# Tuning a minibinder against a DUF7660 protein

The target is a bacterial DUF7660 domain-containing protein.

Target sequence: MNKDHDSYHLDKAIDAISSHIELAIFIQKLRQNLIDDPNGWENINLADFLDALASWTEDMDGYYKNTDQVDRLAQPDWKTFAEMLMAARIYE

Starting binder: SEREALEEAKKELREIVEEYAKTGDYEKFKKKREKLVEKYKGAFANIMLQIPDKPSRLYKKILKELQ

Computed backbone of the complex, before any changes:
């Protein structure tokens, strides 16, 4: 299902990531999303965000298995890191 | 909406994790999680980011609340 929401735009931005430059751009978009839509974030302060990021990194194998992307666990890339950051925004 | 679907998925996940924390029945948790994954599989990437194959972060939070 295709929707024109802030989270949809972040999803689209991840698809474009093929380099560290594009990852840096994505991180700035993520920062702006916090400013523009803090209510879309579960983990607003830095300590909570880092805790969620660490927990997601421990748990993320389930996500890639659930979405038939197991190969990405063996060969993570810039897109994988962007997905980890986006997950940490909402992972409780 | 996507936000409403995400909130519903979080509620359902919390319920099965609470059951697991109270009962210790991991196999029952796994089966219910698989159904939840299938229910939300697809276009809702943010929802799938909430449903890993193990409940480590949410589980730890719920254990603290129960103590």
């Amino acid at each position: 299902m295709n929707k024109d929401h802030d989270s949809y735009h972040l999803d689209k931005a991840i698809d474009a990531i093929s380099s560290h430059i594009e990852l840096a751009i994505f991180i700035q978009k993520l920062r702006q999303n916090l400013i523009d839509d803090p209510n879309g974030w579960e983990n607003i302060n830095l300590a909570d965000f880092l805790d969620a990021l660490a927990s997601w990194t421990e748990d993320m194998d389930g996500y890639y298995k659930n979405t038939d992307q197991v190969d990405r666990l063996a060969q993570p890339d810039w897109k994988t890191f962007a997905e980890m950051l986006m997950a940490a925004r909402i992972y409780e | 909406s996507e936000r409403e679907a995400l909130e519903e998925a979080k509620k359902e996940l919390r319920e099965i994790v609470e059951e697991y924390a109270k009962t210790g029945d991991y196999e029952k948790f796994k089966k219910k999680r698989e159904k939840l994954v299938e229910k939300y599989k697809g276009a809702f990437a943010n929802i799938m980011l909430q449903i890993p194959d193990k409940p480590s972060r949410l589980y730890k939070k719920i254990l603290k609340e129960l103590q």

All structures and outcomes here are computed, not measured, and each effect comes from comparing predicted interfaces.

## Round 1: Phe44→Leu, Leu58→Phe

Q: How does predicted binding shift, if at all, with these binder changes?

A: It shifts downward. Phe44, in a loop, has no steady contact, and Leu58, in helix 4, only grazes target Glu92. The variant cannot be placed reliably, so the cause is unclear.

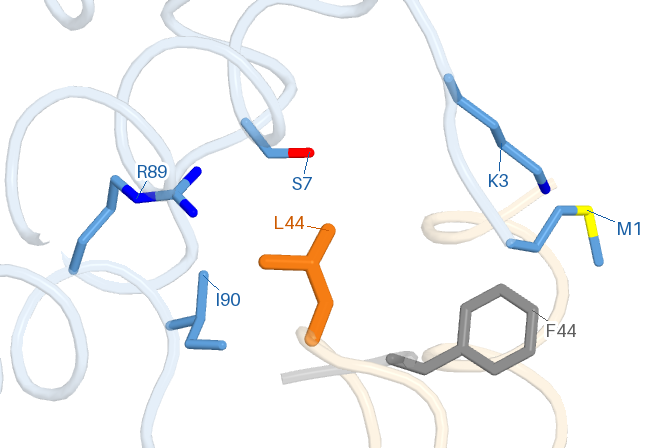
Phe44→Leu, overlaid on the earlier pose near target Ser7, Arg89 and Ile90, with the old side chain gray, the new orange and target residues blue. Throughout, dashed lines are the polar contacts of just the one model drawn; a bond that most other predictions lack is treated as absent in the text.

## Round 2: Ala45→Arg, Asp53→Gly

Q: Is modelled binding tighter, looser or the same?

A: Much tighter, and both changes carry forward. In helix 3, Ala45 hardly reaches the target, whereas Arg45 lies against target Asp11 and Ile14 and forms salt bridges with Asp11, Asp15 and Glu83. In the following loop, Gly53 removes a negative charge near target Asp61. Both plausibly suit this acidic surface, though their shares cannot be separated.

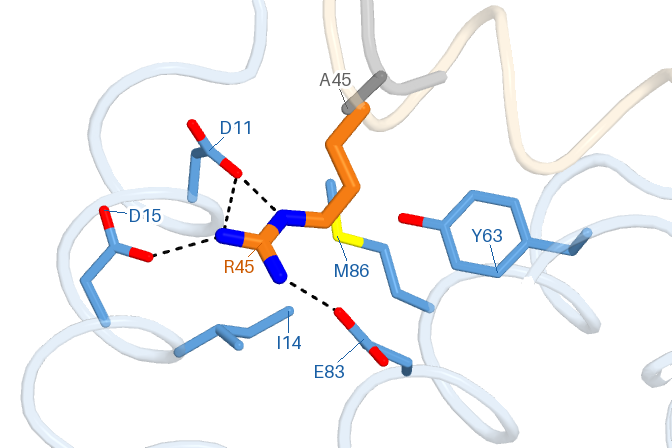
Ala45→Arg with target Asp11, Ile14, Asp15 and Glu83.

## Round 3: Ala5→Arg, Ile51→Val, Pro55→Leu

Q: This variant is predicted to beat the best design so far. Agree or disagree?

A: Disagree; it fares far worse. At the end of helix 3, Val51 trades a backbone hydrogen bond to target Asn66 for contact with Trp56. Position 5 stays off the interface and loop position 55 stays marginal. Binder Lys10 also loses its hydrogen bond to target Ile90's backbone, and Arg14 its salt bridge to target Glu92, suggesting a wider disturbance.

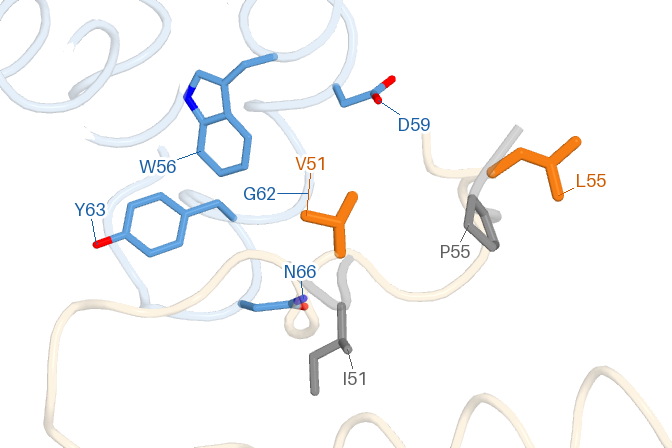
Ile51→Val and Pro55→Leu near target Trp56, Asp59 and Asn66, with the old binder overlaid on the new pose.

## Round 4: Ser1→Tyr, Leu58→His

Q: Which way does computed binding move?

A: Sharply downward. His58 still rests against target Glu92 but lacks the backbone-to-backbone hydrogen bond that Leu58 makes in the best design so far. Tyr1 loses a faint contact with target Asp4. Histidine may seat helix 4 less well.

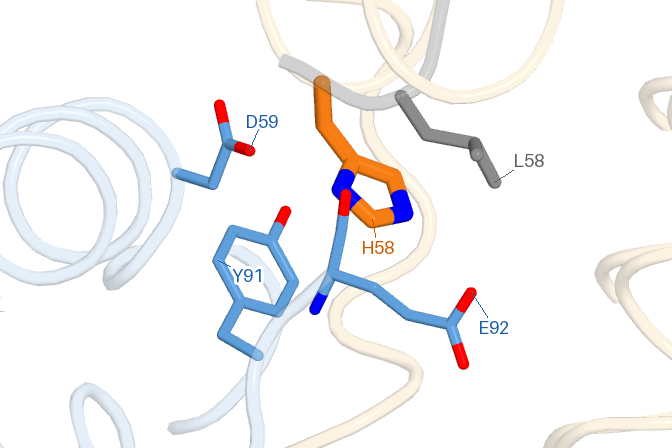
Leu58→His with target Asp59, Tyr91 and Glu92.

## Round 5: Ser1→Asp, Pro55→Ile

Q: What is the predicted verdict: tighter, looser or the same?

A: Looser. Asp1 has no steady partner, and Ile55, like proline, only brushes target Asp59 and Tyr91. Both replacements of Pro55 accompany setbacks, so its rigid ring may help shape the loop.

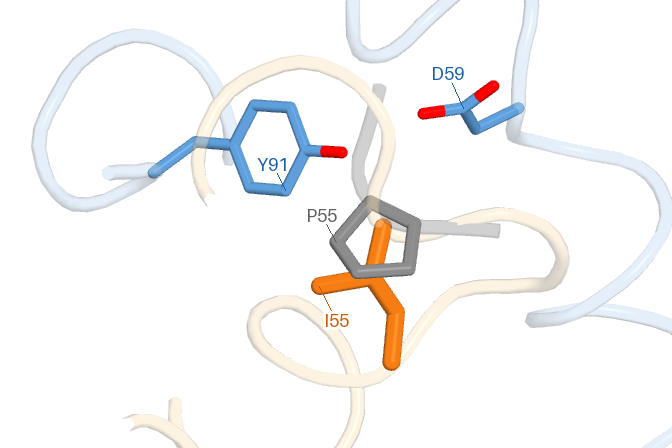
Pro55→Ile with target Asp59 and Tyr91.

## Round 6: Arg14→Val, Leu49→Phe

Q: This pair improves modelled binding. Do you agree?

A: No, it weakens it. In helix 1, Val14 gives up arginine's salt bridge to target Glu92. In helix 3, Phe49 keeps leucine's contacts with target Trp56, Tyr63, Met86 and Ala87 and adds Glu83. The lost charge pair or the bulkier ring could be responsible.

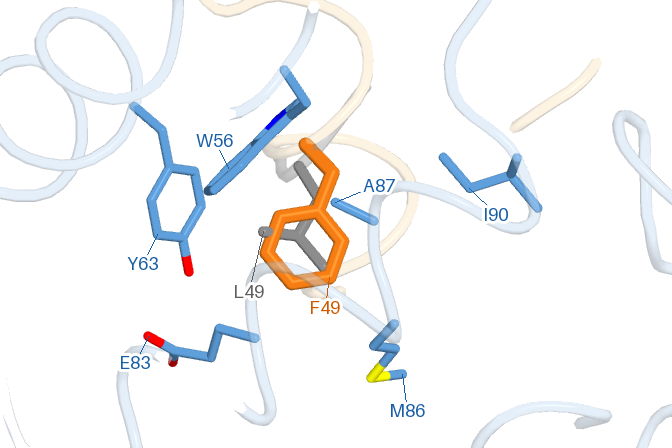
Leu49→Phe with target Trp56, Tyr63, Glu83, Met86 and Ala87.

## Round 7: Ile51→Met, Leu58→Phe

Q: Does predicted binding shift here?

A: It falls steeply. Met51 keeps the backbone hydrogen bond to target Asn66. Phe58, like histidine earlier, touches target Glu92 without the backbone bond, and binder Ser56 loses its backbone bond to target Asp59. A ring at 58 may displace helix 4.

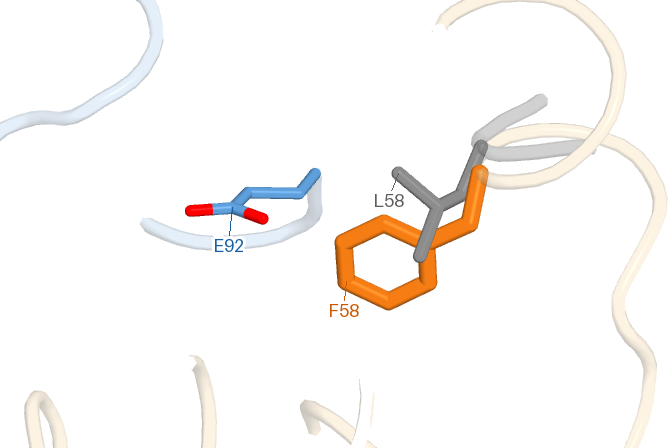
Leu58→Phe with target Glu92.

## Round 8: Glu2→Leu, Leu49→Phe

Q: Should we expect tighter, looser or equal binding?

A: Looser. Leu2 swaps glutamate's hydrogen bonds with target Asp4, Asp6 and Ser7 for contact with Tyr8. Phe49 now reaches target Ile90 as well as Glu83. Its extra contacts again bring no net gain, hinting that leucine fits better.

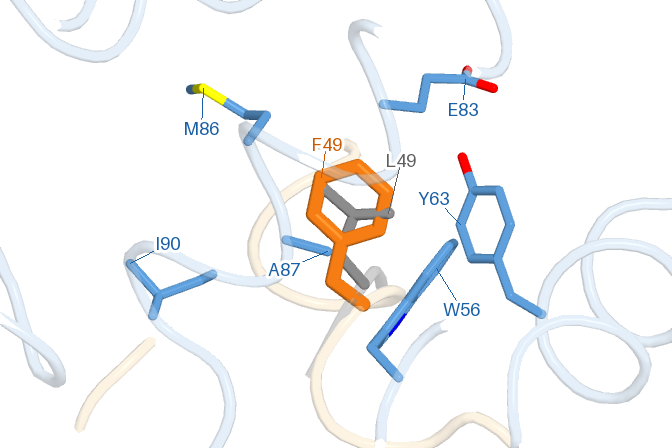
Leu49→Phe with target Trp56, Tyr63, Glu83 and Ile90.

## Round 9: Glu2→Asp, Lys10→Arg, Arg14→Val

Q: These helix 1 changes strengthen computed binding. True or false?

A: False; it is much weaker. Asp2 loses glutamate's hydrogen bonds. Arg10 keeps the salt bridge to target Glu42 but lets go of Ile90 and Glu92, and Val14 also releases Glu92. Helix 1 apparently loses much of its hold on the target's C-terminus.

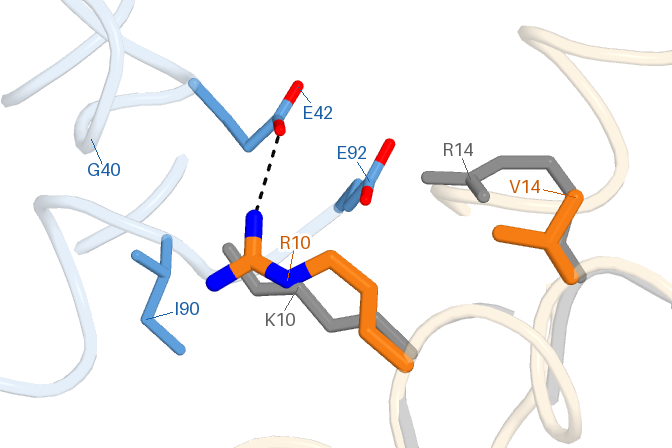
Lys10→Arg and Arg14→Val near target Glu42, Ile90 and Glu92, with the old binder overlaid on the new pose.

## Round 10: Phe44→Met, Arg45→Lys, Lys54→Arg

Q: How does modelled binding respond?

A: It drops. Lys45 keeps target Ile14 and Glu83 but loses the salt bridges to Asp11 and Asp15, probably because lysine cannot span several acids as arginine's broad tip can. Met44 loses contact with target His5. In the loop, Arg54 gains salt bridges to target Asp59 and Asp61, which evidently do not compensate.

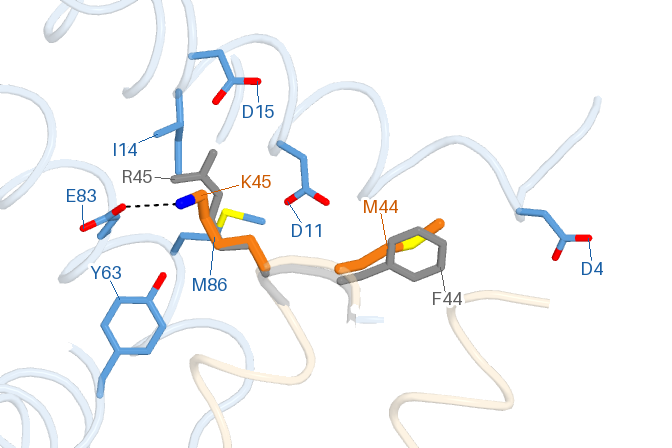
Arg45→Lys and Phe44→Met with target Asp11, Ile14, Asp15 and Glu83.

## Round 11: Asn46→Leu, Ile51→Leu, Pro52→Ala

Q: Is the prediction tighter, looser or unchanged binding?

A: Tighter, and all three carry forward. In helix 3, Leu46 adds target Ile90 to asparagine's contact with Met86, while Leu51 only grazes Asn66. In the loop, Ala52 exchanges target Tyr91 and Asn66 for Trp56 and Tyr63, making a backbone hydrogen bond with the latter. Better coverage of nonpolar surface is a likely reason.

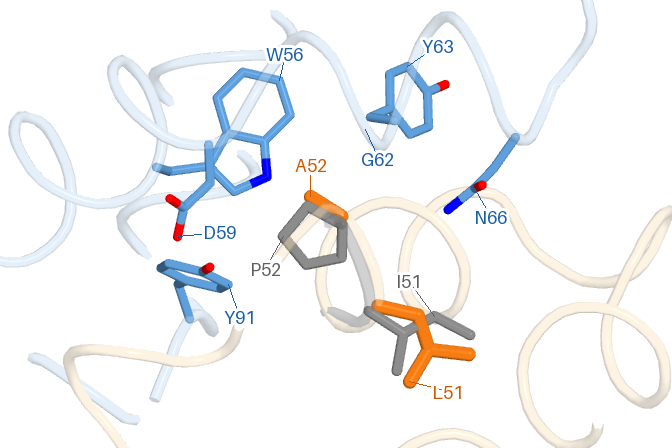
Pro52→Ala and Ile51→Leu with target Trp56, Asp59, Tyr63 and Asn66.

## Round 12: Arg3→His, Leu6→Val, Leu58→Arg

Q: This trio is expected to bind better than the best design so far. Agree?

A: Disagree; it does far worse. In helix 1, His3 loses the salt bridge to target Asp37 and the hydrogen bond to Asn39, and the shorter Val6 no longer reaches target Ile90. Arg58 gains a salt bridge to target Glu92 but, like histidine and phenylalanine, forfeits the backbone bond, which may matter more.

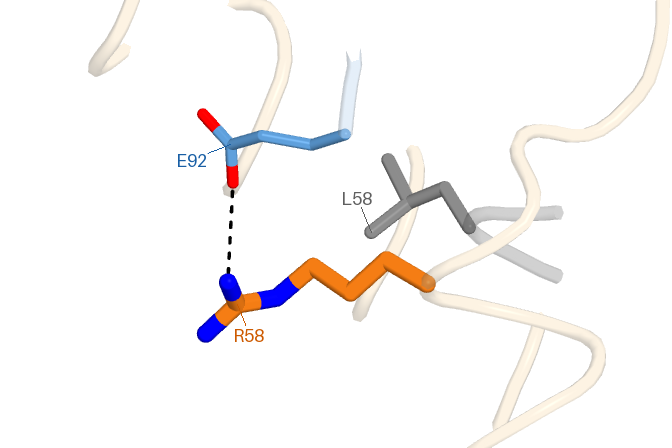
Leu58→Arg with target Glu92.

## Round 13: Ala43→Lys, Met48→Gln

Q: Where does computed binding go with this pair?

A: It stays about level, so neither change is kept. Loop position 43 has no steady contact either way. In helix 3, Gln48 lies against target Tyr63 and Thr67 as methionine does, suggesting room for a polar side chain of similar length.

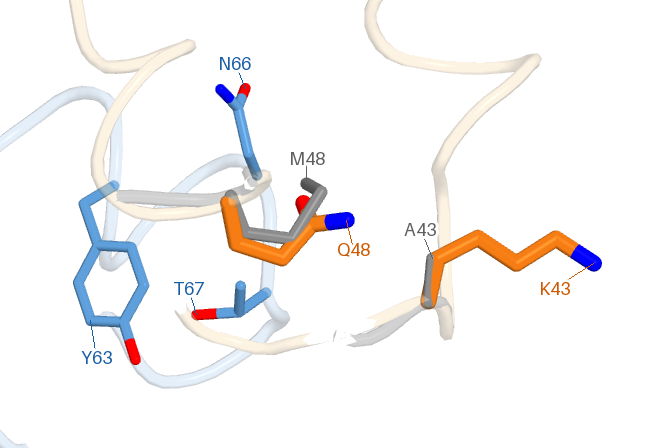
Met48→Gln and Ala43→Lys with target Tyr63, Asn66 and Thr67.

## Round 14: Phe29→Met, Phe44→Tyr

Q: What is your call on predicted binding: tighter, looser or the same?

A: Tighter, and both carry forward. Neither position 29, in helix 2, nor position 44 steadily touches the target before or after. Binder Met48 gains contact with target Asn66, but the contacts do little to explain the result.

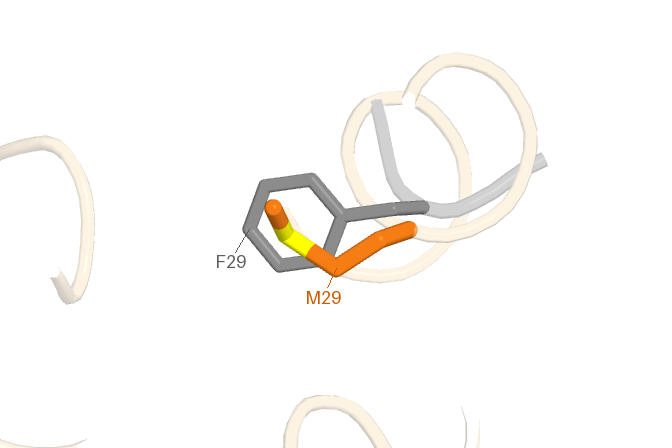
Phe29→Met, with no target residue close enough to draw.

## Round 15: Leu46→Val, Met48→Tyr, Arg57→Asn

Q: The modelled variant is a better binder. Agree or disagree?

A: Disagree; it is far worse, with no dependable placement. In helix 4, Arg57 forms a salt bridge with target Asp51 and hydrogen bonds with Asn43 and the backbones of Asp48 and Tyr91. Asparagine is probably too short for that network, though the smaller Val46 and bulkier Tyr48 may also disrupt packing.

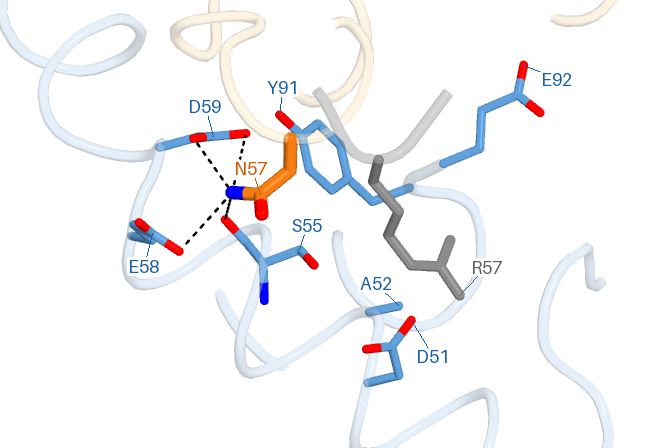
Arg57→Asn with target Asp51, Ser55, Tyr91 and Glu92.

## Round 16: Leu6→Pro, Arg57→Ile

Q: What shift in binding, if any, is predicted?

A: A large fall, again leaving the pose uncertain. Isoleucine cannot supply Arg57's charge or side-chain hydrogen bonds. Proline may also distort helix 1 where Leu6 meets target Ile90.

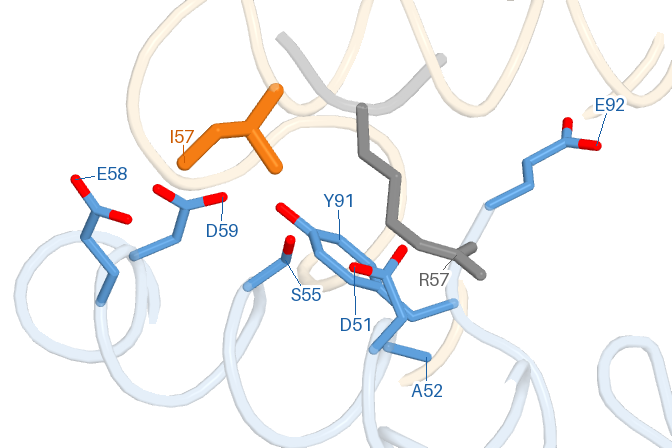
Arg57→Ile, overlaid on the earlier pose near target Asp51, Tyr91 and Glu92.

## Round 17: Lys41→His, Leu49→Glu

Q: Is computed binding tighter, looser or the same?

A: Much looser, and no trustworthy complex emerges. Glu49 would put a charge into the nonpolar patch around target Trp56 and Met86, probably a costly mismatch. Histidine also replaces Lys41, the loop residue that forms a salt bridge with target Asp68.

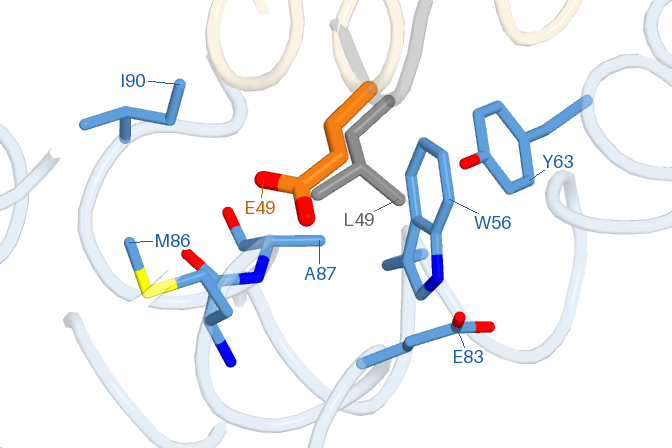
Leu49→Glu with target Trp56, Tyr63, Met86 and Ala87.

## The resulting design

The best design overall comes from round 14 and carries Phe29→Met, Phe44→Tyr, Ala45→Arg, Asn46→Leu, Ile51→Leu, Pro52→Ala and Asp53→Gly. It is predicted to bind far better than the start, with a confidently modelled interface.

Final binder: SEREALEEAKKELREIVEEYAKTGDYEKMKKKREKLVEKYKGAYRLIMLQLAGKPSRLYKKILKELQ

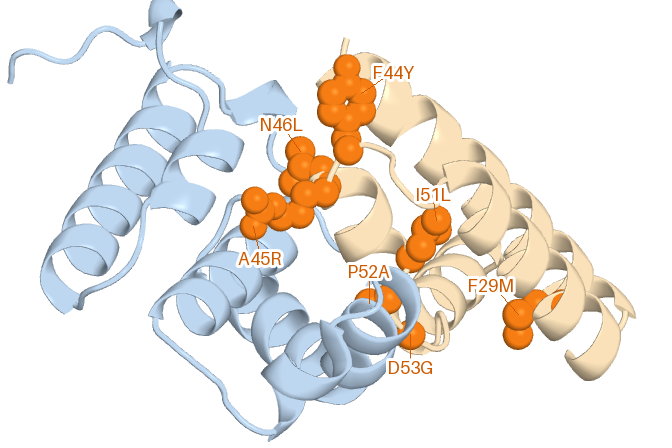
The final complex, with the target pale blue, the binder pale orange and side chains that differ from the start as orange spheres.

## What this target wants

The predictions favor a nonpolar center ringed by positive charges, although no change was tested alone. At the center, binder Leu49 and Ala52 meet target Trp56 and Tyr63, while Leu46 and Leu6 cover target Ile90. Position 48 appears to accept methionine or glutamine.

Around this center, the predictions favor arginine at binder position 45, facing target Asp11, Asp15 and Glu83, and at 57, facing target Asp51. Binder Arg3, Lys10, Arg14 and Lys41 pair with target Asp37, Glu42, Glu92 and Asp68, respectively. Leucine is preferred at 58, where it preserves the backbone bond to target Glu92.

The modelled results argue against a ring or an acid at binder position 49, an acid at 53, replacing Pro55 or Leu58, and shortening the interface arginines. Extra contacts or salt bridges seem to be poor compensation when established ones are lost.